The target is an Immunity 53 family protein from Streptomyces, or possibly one domain of it.

Target sequence: MKIATLDNPGWTVGIDLTETDLEEHDYPHQEINRTAQDWVRAWTAEKTFRAACGPGNLAEALALFRTWATTIAP

Starting nanobody (VHH), numbered sequentially along the chain: QWQLVESGGGLVQAGGSLRLSCTASGFTEIILAMGWYRQTAGNEREWVAFILIGGLPLYADSVKGRFTISRDNAKNTVYLQMNSLKPEDTAVYYCAAYALRGYDLNLYWGQGTPVTVSS

This is the structural model for those sequences.
Amino acid sequence: MKIATLDNPGWTVGIDLTETDLEEHDYPHQEINRTAQDWVRAWTAEKTFRAACGPGNLAEALALFRTWATTIAP
Amino acid sequence: QWQLVESGGGLVQAGGSLRLSCTASGFTEIILAMGWYRQTAGNEREWVAFILIGGLPLYADSVKGRFTISRDNAKNTVYLQMNSLKPEDTAVYYCAAYALRGYDLNLYWGQGTPVTVSS
């Protein structure tokens, strides 16, 4: 798992799905916008779960992954 | 004090339809997803359909194309439209919610709604 900062400000998340039960599953692009600093985006690309979010949304971004993973690949 | 209140189950002939509903109330946590699991006697609960906070529906392969999940955000209610029902859809259907407090993600369960599909 990789977590990095954004200059706008915020966070990015990358989680490698290779060799997991999630590898063959898709997370279509999802966008939640509440304010300029309260937002989350999540999607899969190239067998990687990716998210971007505002500075206070890291827990929510990680929880979207955890919810998806525990639902479809218990 | 949280609640997940379910309705809409019952007995239906194969090929028929039912609509389940689930209303969440009293949660102090952020609800990230709501949906249904189902359980037959002697088996573990299996997921059926969920709708994520952003509106993304997810379906188990066994129900794709037959079931549709939707959410009314104003009422904090999710609906499962179950069409083309088969005897193998017979189960107790449990409303479930994933709710987040800080970094703690919890799964909450409703009381269960029996659905019987006769051949």
């Amino acid at each position: 798992m990789k977590i990095a900062t954004l200059d706008n400000p915020g966070w990015t998340v990358g989680i490698d799905l290779t060799e997991t039960d999630l590898e063959e599953h898709d997370y279509p692009h999802q966008e939640i916008n509440r304010t300029a600093q309260d937002w989350v985006r999540a999607w899969t690309a190239e067998k990687t779960f990716r998210a971007a979010c505002g500075p206070g949304n890291l827990a929510e971004a990680l929880a979207l992954f955890r919810t998806w993973a525990t639902t479809i690949a218990p | 004090q949280w609640q997940l209140v379910e309705s809409g189950g019952g007995l239906v002939q194969a090929g028929g339809s039912l609509r389940l509903s689930c209303t969440a109330s009293g949660f102090t946590e952020i609800i990230l997803a709501m949906g249904w699991y189902r359980q037959t006697a002697g088996n573990e609960r299996e997921w059926v359909a969920f709708i994520l906070i952003g509106g993304l529906p997810l379906y188990a392969d066994s129900v794709k194309g037959r079931f549709t999940i939707s959410r009314d955000n104003a009422k904090n209610t999710v609906y499962l439209q179950m069409n083309s029902l088969k005897p193998e859809d017979t189960a107790v259907y449990y409303c479930a919610a994933y709710a987040l407090r800080g970094y703690d993600l919890n799964l909450y369960w409703g009381q269960g709604t029996p659905v019987t599909v006769s051949s």

Every structure and binding outcome described here comes from computational prediction, not from measurement.

Step 1 makes the edit Tyr98Leu in the binder's CDR3, where the tyrosine rests on target Thr67 and hydrogen-bonds to target Thr71. With Tyr98Leu in place, the binder appears to fall far short of the reference (the best design so far, here the starting one) in predicted binding. The variant has no reliable pose and is dropped. Leucine is shorter and lacks a polar tip, which probably makes it a poor partner for these threonines.

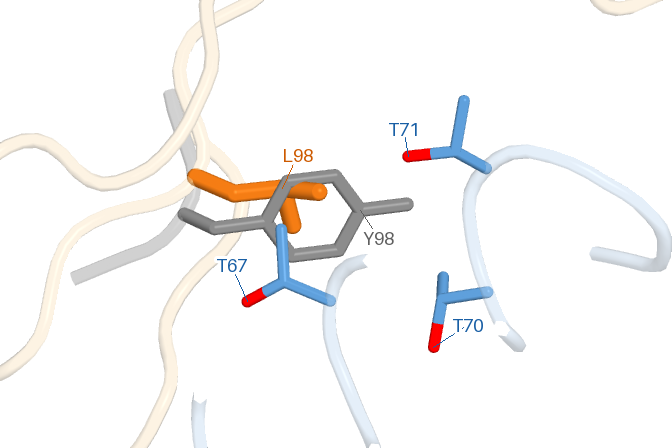
Tyr98Leu beside target Thr67, Thr70 and Thr71, with the old side chain gray, the new one orange and target residues blue. These views use one predicted model apiece and draw its polar contacts as dashes; a bond that most other predictions lack is treated as absent in the text.

Step 2 pairs Leu100His with Gly102Ile in CDR3. Leu100 lies against target Glu60 and Ala63, while Gly102 only grazes target Ala59. The pair is predicted to weaken binding greatly and is discarded. No dependable pose emerges. Histidine may be too polar for the alanine surface, or isoleucine may crowd the loop, but the two effects cannot be separated.

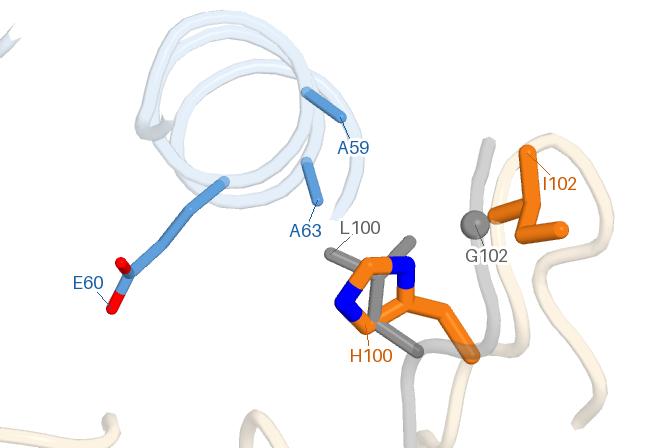
Leu100His and Gly102Ile near target Ala59, Glu60 and Ala63.

Step 3 tries Leu52Phe in CDR2, where the leucine touches target Tyr27 and Gln30. Assuming the binder acquires Leu52Phe, the complex is expected to be more stable, and this design becomes the reference. Phe52 lies instead on Thr67 and Trp68 of the target helix, and binder Tyr98 gains contact with target Thr70. The larger, flat ring likely reaches nonpolar surface around the tryptophan that leucine misses.

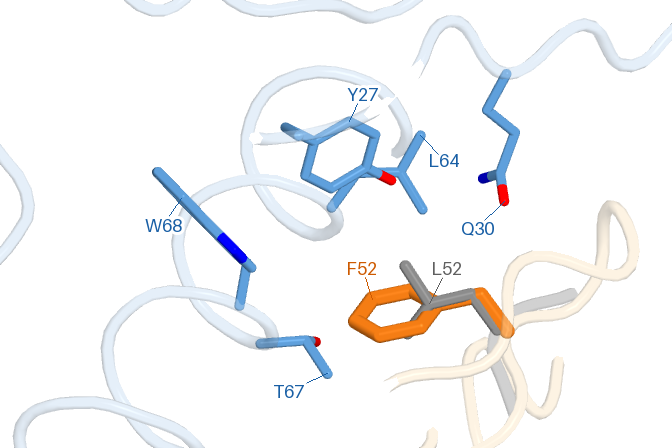
Leu52Phe among target Tyr27, Gln30, Leu64, Thr67 and Trp68.

Step 4 puts Leu32Lys into CDR1, replacing a leucine that touches target Glu60 and Ala63. With lysine in place, the binder is predicted to underperform the reference by a wide margin, so leucine stays. The variant cannot be placed reliably on the target. Although lysine could in principle pair with the glutamate, the cost of burying a charge probably dominates.

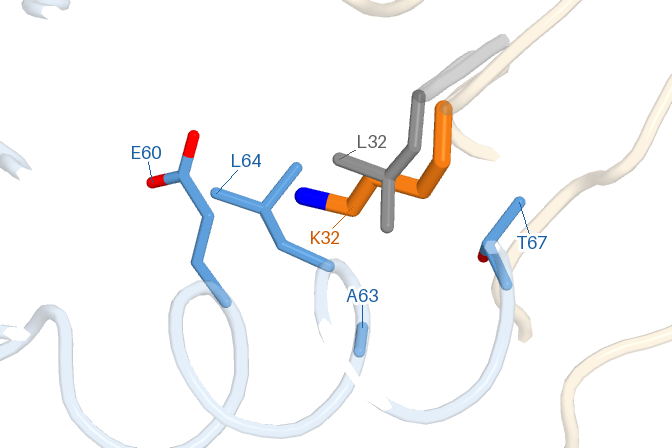
Leu32Lys facing target Glu60, Ala63, Leu64 and Thr67.

Step 5 tests Leu100Phe, at the CDR3 leucine that also rests on target Glu60 and Ala63. The edit weakens predicted binding and is not kept. Phe100 holds those contacts and adds target Ala59, but binder Leu32 loses touch with target Glu60. The bulkier ring may hold the neighboring loop away from the helix.

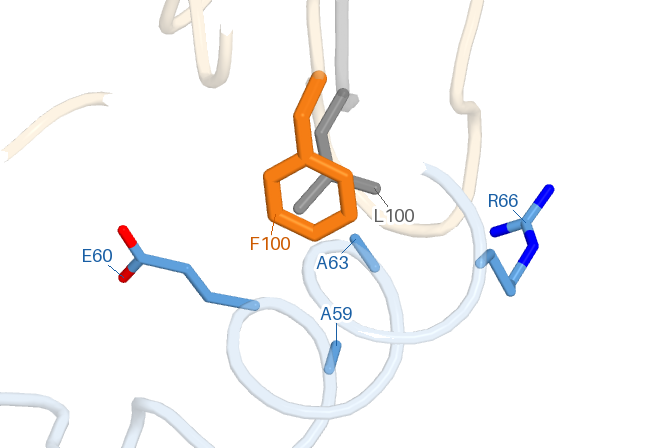
Leu100Phe beside target Ala59, Glu60, Ala63 and Arg66.

Step 6 combines Phe52Tyr and Leu56Ile in CDR2. Phe52 sits on target Thr67 and Trp68, and Leu56 on target Tyr27 and Pro28. If the binder acquires both, the complex is expected to be less stable, and the reference stands. Tyr52 keeps only target Thr67, while Ile56 meets target Pro28 and Gln30. Losing the target's aromatic Tyr27 and Trp68 is a plausible cause, though the added hydroxyl and the altered branching could each be responsible.

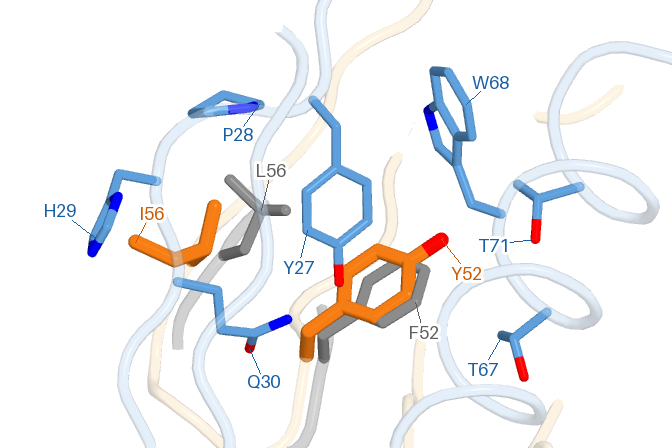
Phe52Tyr and Leu56Ile with target residues including Tyr27, Pro28, Gln30, Thr67 and Trp68.

Step 7 brings Tyr98Lys and Tyr103Ile into CDR3. Tyr98 touches target Thr67 and Thr70 and hydrogen-bonds to Thr71; Tyr103 touches target Ala59 and makes a backbone hydrogen bond to target Arg66. With both in place, the modelled binder appears to outbind the reference, and both are carried forward.

Lys98 lies along target Thr67 and hydrogen-bonds to Thr70, while Ile103 retains just the backbone bond. Binder Leu56 gains target Gln30, whereas binder Trp47 and Leu105 lose target Ile72 and Thr67, respectively. Like tyrosine, lysine offers reach and a polar end, which may explain why it is accepted where leucine is not. Neither edit can be credited alone.

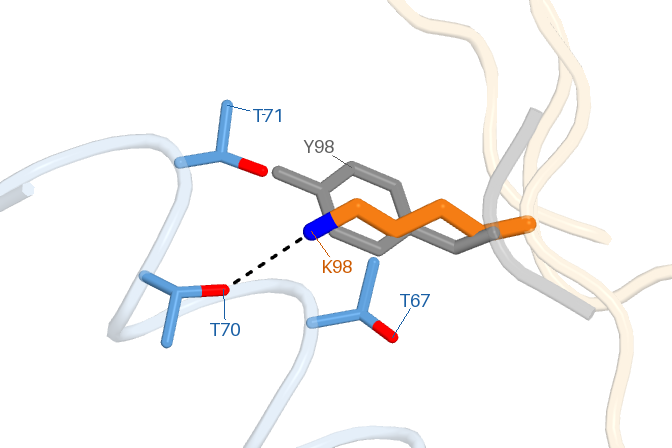
Tyr98Lys beside target Thr67, Thr70 and Thr71.

Step 8 makes Glu29Asp at a CDR1 position with no lasting target contact. The edit is computed to weaken binding and is dropped. Aspartate keeps the charge on a shorter side chain and likewise has no steady partner on the target, so the contacts do not explain the result.

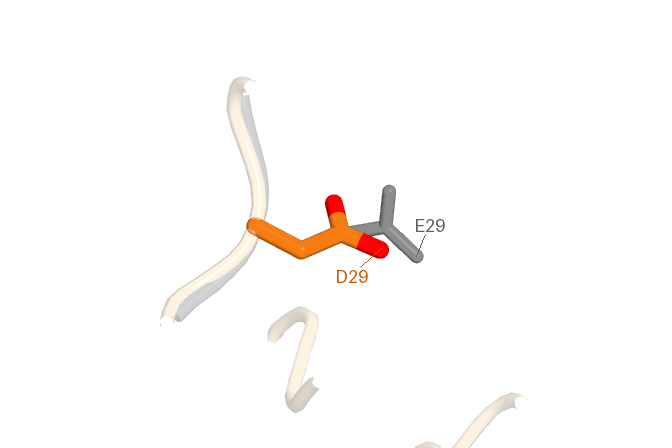
Glu29Asp, with no target residue near enough to draw.

Step 9 tries Leu107Thr in CDR3, where the leucine does not consistently touch the target. Assuming the binder acquires it, the complex is predicted to be less stable, so Leu107 stays. Thr107 makes no steady contact either, but binder Lys98 loses its hydrogen bond to target Thr70, while binder Trp47, Phe52 and Leu105 gain target Ile72, Leu64 and Thr67, respectively. These mixed changes give no clear cause; the leucine may help support the loop.

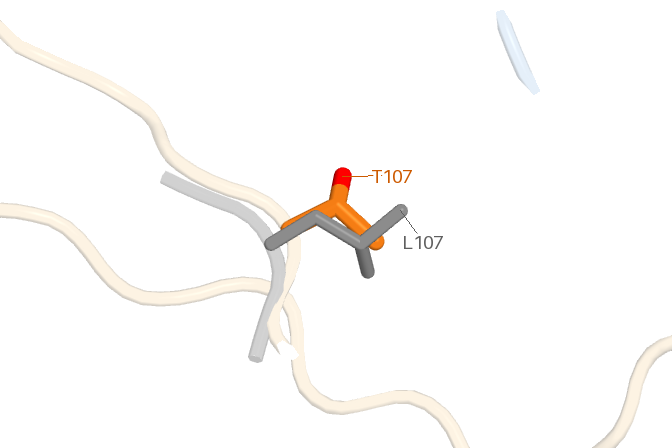
Leu107Thr, with no target residue within drawing range.

Step 10 tests Ile53Thr in CDR2, where the isoleucine meets Ile32 on a target strand. With Ile53Thr in place, the binder is predicted to outbind the reference and replaces it. Thr53 still touches target Ile32. Binder Ile30 now reaches target Glu60 and binder Phe52 adds target Tyr27 and Leu64, although Lys98 gives up its hydrogen bond to target Thr70. The smaller, more polar side chain may let the surrounding loops settle closer.

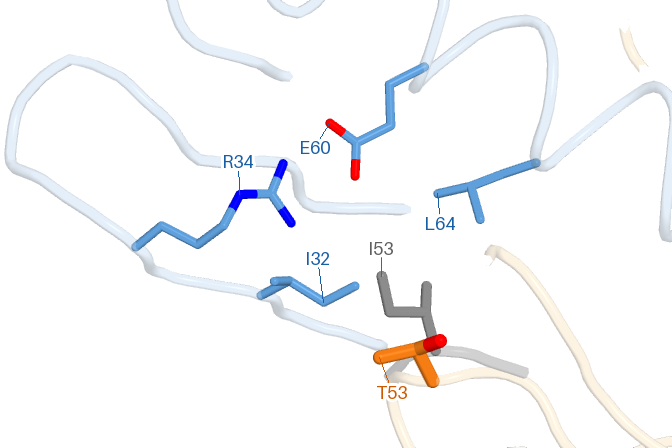
Ile53Thr near target Ile32, Arg34, Glu60 and Leu64.

Step 11 applies Leu100Phe to this new reference, in which Leu100 covers target Ala59, Glu60 and Ala63. The edit sharply weakens predicted binding and is rejected. Phe100 touches the same residues, but binder Ile30, Phe52 and Leu105 lose target Glu60, Tyr27 and Ala63, respectively. As in step 5, extra bulk here seems to loosen the fit elsewhere.

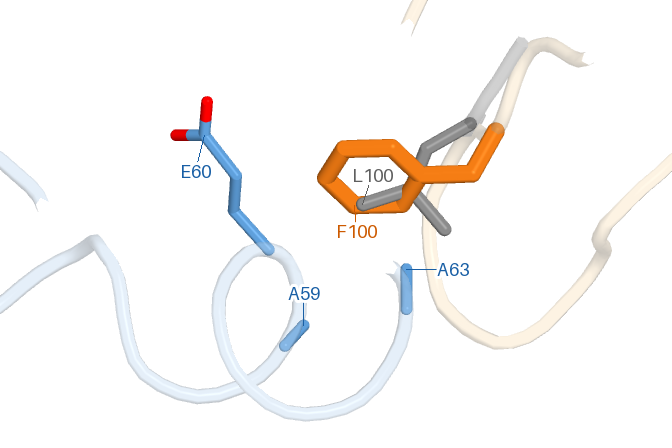
Leu100Phe against target Ala59, Glu60 and Ala63.

Step 12 joins the reversion Thr53Ile to Leu100Phe. Thr53 touches target Ile32, and Leu100 target Ala59, Glu60 and Ala63. If the binder takes both, the complex is expected to be far less stable, and neither is kept. Both positions retain their partners and Lys98 gains a hydrogen bond to target Thr71, yet binder Ile30 and Phe52 lose the contacts gained in step 10. Steps 10 and 11 suggest that each edit contributes.

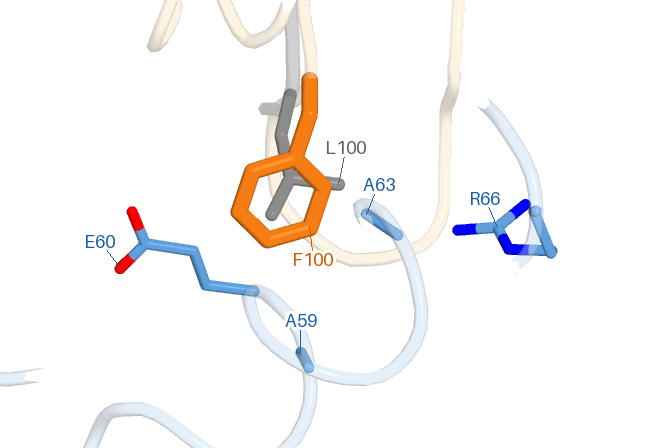
Leu100Phe with target Ala59, Glu60, Ala63 and Arg66.

Step 13 makes Phe52Ser, replacing the ring that spans target Tyr27, Leu64, Thr67 and Trp68. With serine in place, the modelled binder appears to bind much more weakly than the reference, so Phe52 stays. No trustworthy pose is found. A small polar side chain presumably leaves this largely hydrophobic patch unfilled.

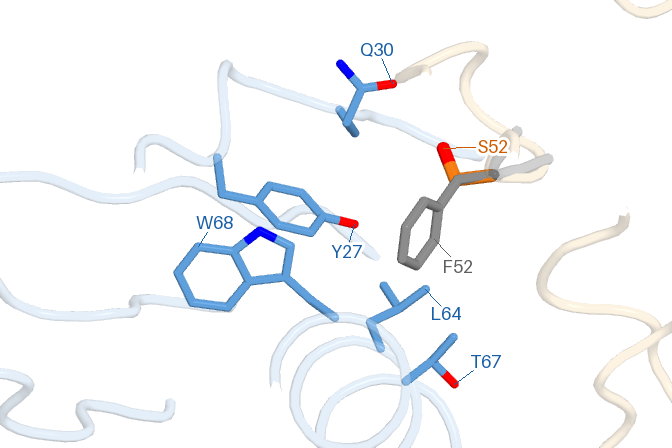
Phe52Ser, with the variant laid onto the earlier design's pose, near target Tyr27, Gln30, Leu64, Thr67 and Trp68.

Step 14 couples Leu100Phe with Asn106Tyr in CDR3. Leu100 rests on target Ala59, Glu60 and Ala63, while Asn106 has no persistent target contact. The pair greatly weakens computed binding and is discarded. Phe100 keeps the same partners and Tyr106 finds none. Binder Trp47 gains target Ile72 and binder Lys98 hydrogen-bonds to target Thr71, but binder Ile30 and Phe52 lose target Glu60 and Tyr27, respectively. Those losses echo Leu100Phe alone, with no sign of rescue by the tyrosine.

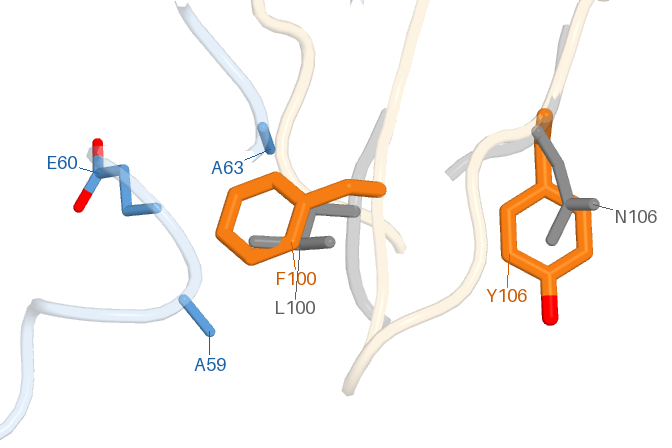
Leu100Phe and Asn106Tyr with target Ala59, Glu60 and Ala63.

Step 15 tries Leu32Gly in CDR1, where the leucine now lies on target Ala63 and Leu64. Assuming the binder acquires Leu32Gly, the complex is predicted to be far less stable, and the reference stands. The variant has no reliable pose. Glycine removes the side chain and frees the backbone; together with the lysine result, this suggests a need for nonpolar bulk here.

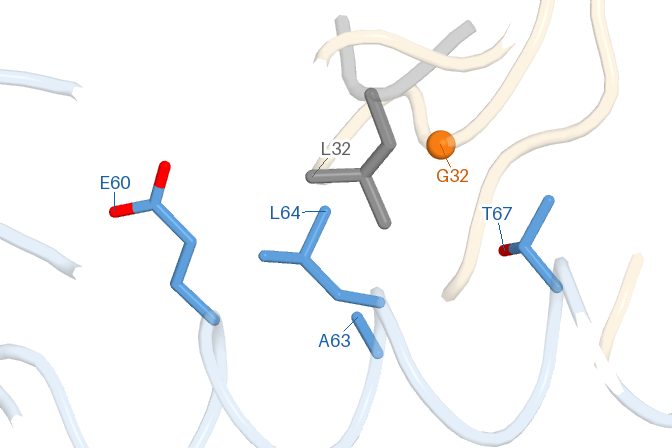
Leu32Gly facing target Glu60, Ala63, Leu64 and Thr67.

Step 16 combines Glu29Asp and Leu100Phe. Glu29 has no steady target partner, and Leu100 touches target Ala59, Glu60 and Ala63. With both in place, the binder is predicted to fall far below the reference, and neither is kept. Contacts at the edited positions are unchanged, but binder Phe50 and Phe52 lose target Thr71 and Tyr27, respectively, and binder Gly55 loses its backbone hydrogen bond to target Gln30. Each edit is unfavorable alone, so both may contribute.

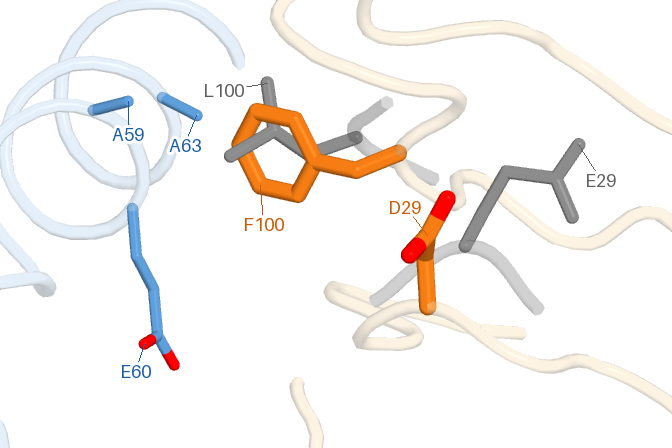
Leu100Phe and Glu29Asp with target Ala59, Glu60 and Ala63.

Step 17 tests Pro57Leu in CDR2, where the proline makes no sustained target contact. The edit weakens predicted binding and is dropped. Leu57 does not engage the target either. Binder Trp47 and Leu105 gain target Ile72 and Thr67, respectively, while Ile30 loses target Glu60 and Phe52 loses target Tyr27 and Leu64. Proline's rigidity may help hold CDR2 in a shape that seats Phe52.

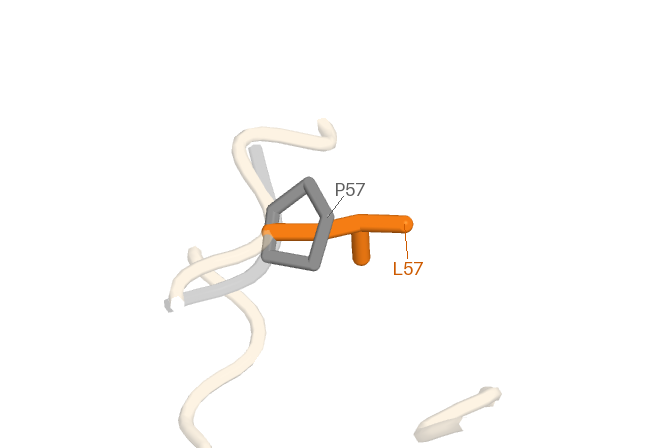
Pro57Leu, with no target residue close enough to show.

Step 18 makes Phe52Arg, at the ring that touches target Tyr27, Leu64, Thr67 and Trp68. If the binder acquires it, the complex is expected to be far less stable, so Phe52 is retained. The binder adopts a different pose, with Arg52 lying against target Trp68 and hydrogen-bonding to its backbone. A flexible, charged side chain probably cannot replace the ring on this patch.

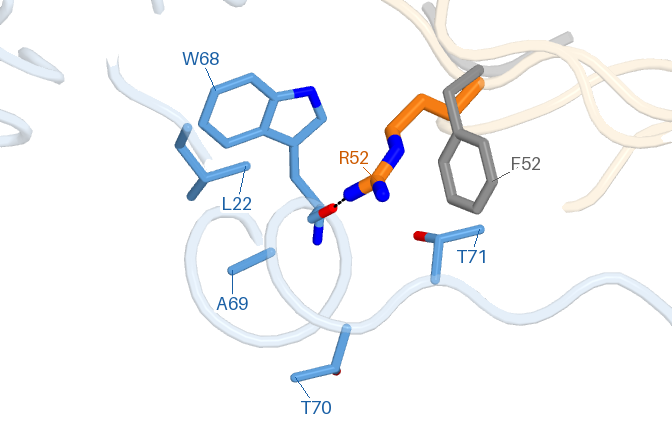
Phe52Arg, with the old binder laid onto the new pose, near target Leu22, Trp68, Ala69, Thr70 and Thr71.

The best design overall is the reference from step 10, which carries Leu52Phe, Ile53Thr, Tyr98Lys and Tyr103Ile. It is predicted to bind far better than the starting nanobody, and its interface is modelled with confidence.

Final sequence: QWQLVESGGGLVQAGGSLRLSCTASGFTEIILAMGWYRQTAGNEREWVAFIFTGGLPLYADSVKGRFTISRDNAKNTVYLQMNSLKPEDTAVYYCAAKALRGIDLNLYWGQGTPVTVSS

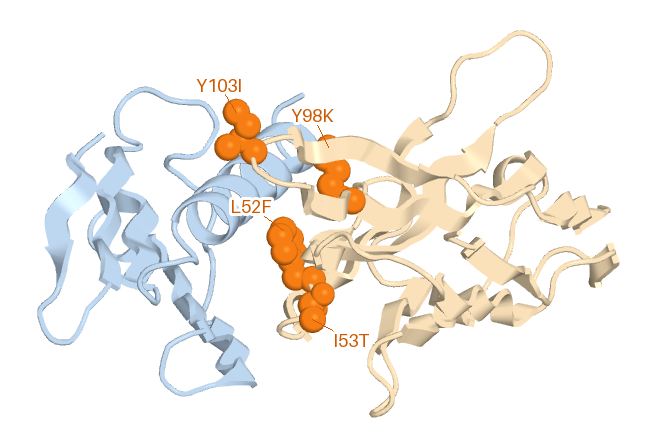
The whole final complex, with the target pale blue, the binder pale orange and side chains that differ from the start as orange spheres.

The predictions favor a binder that covers the target helix from Ala59 to Ile72 with mostly nonpolar side chains and extends to target Tyr27, Pro28, Gln30 and Ile32. On the binder, they favor phenylalanine at 52, bridging target Tyr27 and the helix, and leucines at 32 and 100, both against target Ala63. Binder position 53 does better with the smaller threonine, and 98 seems to want a long side chain with a polar tip, though lysine is tested only alongside Ile103. Binder Ile30, Trp47, Phe50, Leu56, Leu58 and Leu105 complete the packing, while binder Gly55 and Ile103 make backbone hydrogen bonds to target Gln30 and Arg66, respectively.

In the binder, the predictions disfavor lysine or glycine at 32, serine or arginine at 52, leucine at 98 and phenylalanine at 100. They also favor keeping Glu29, Pro57 and Leu107, since the edits tried there lower predicted binding even though none of these residues steadily touches the target.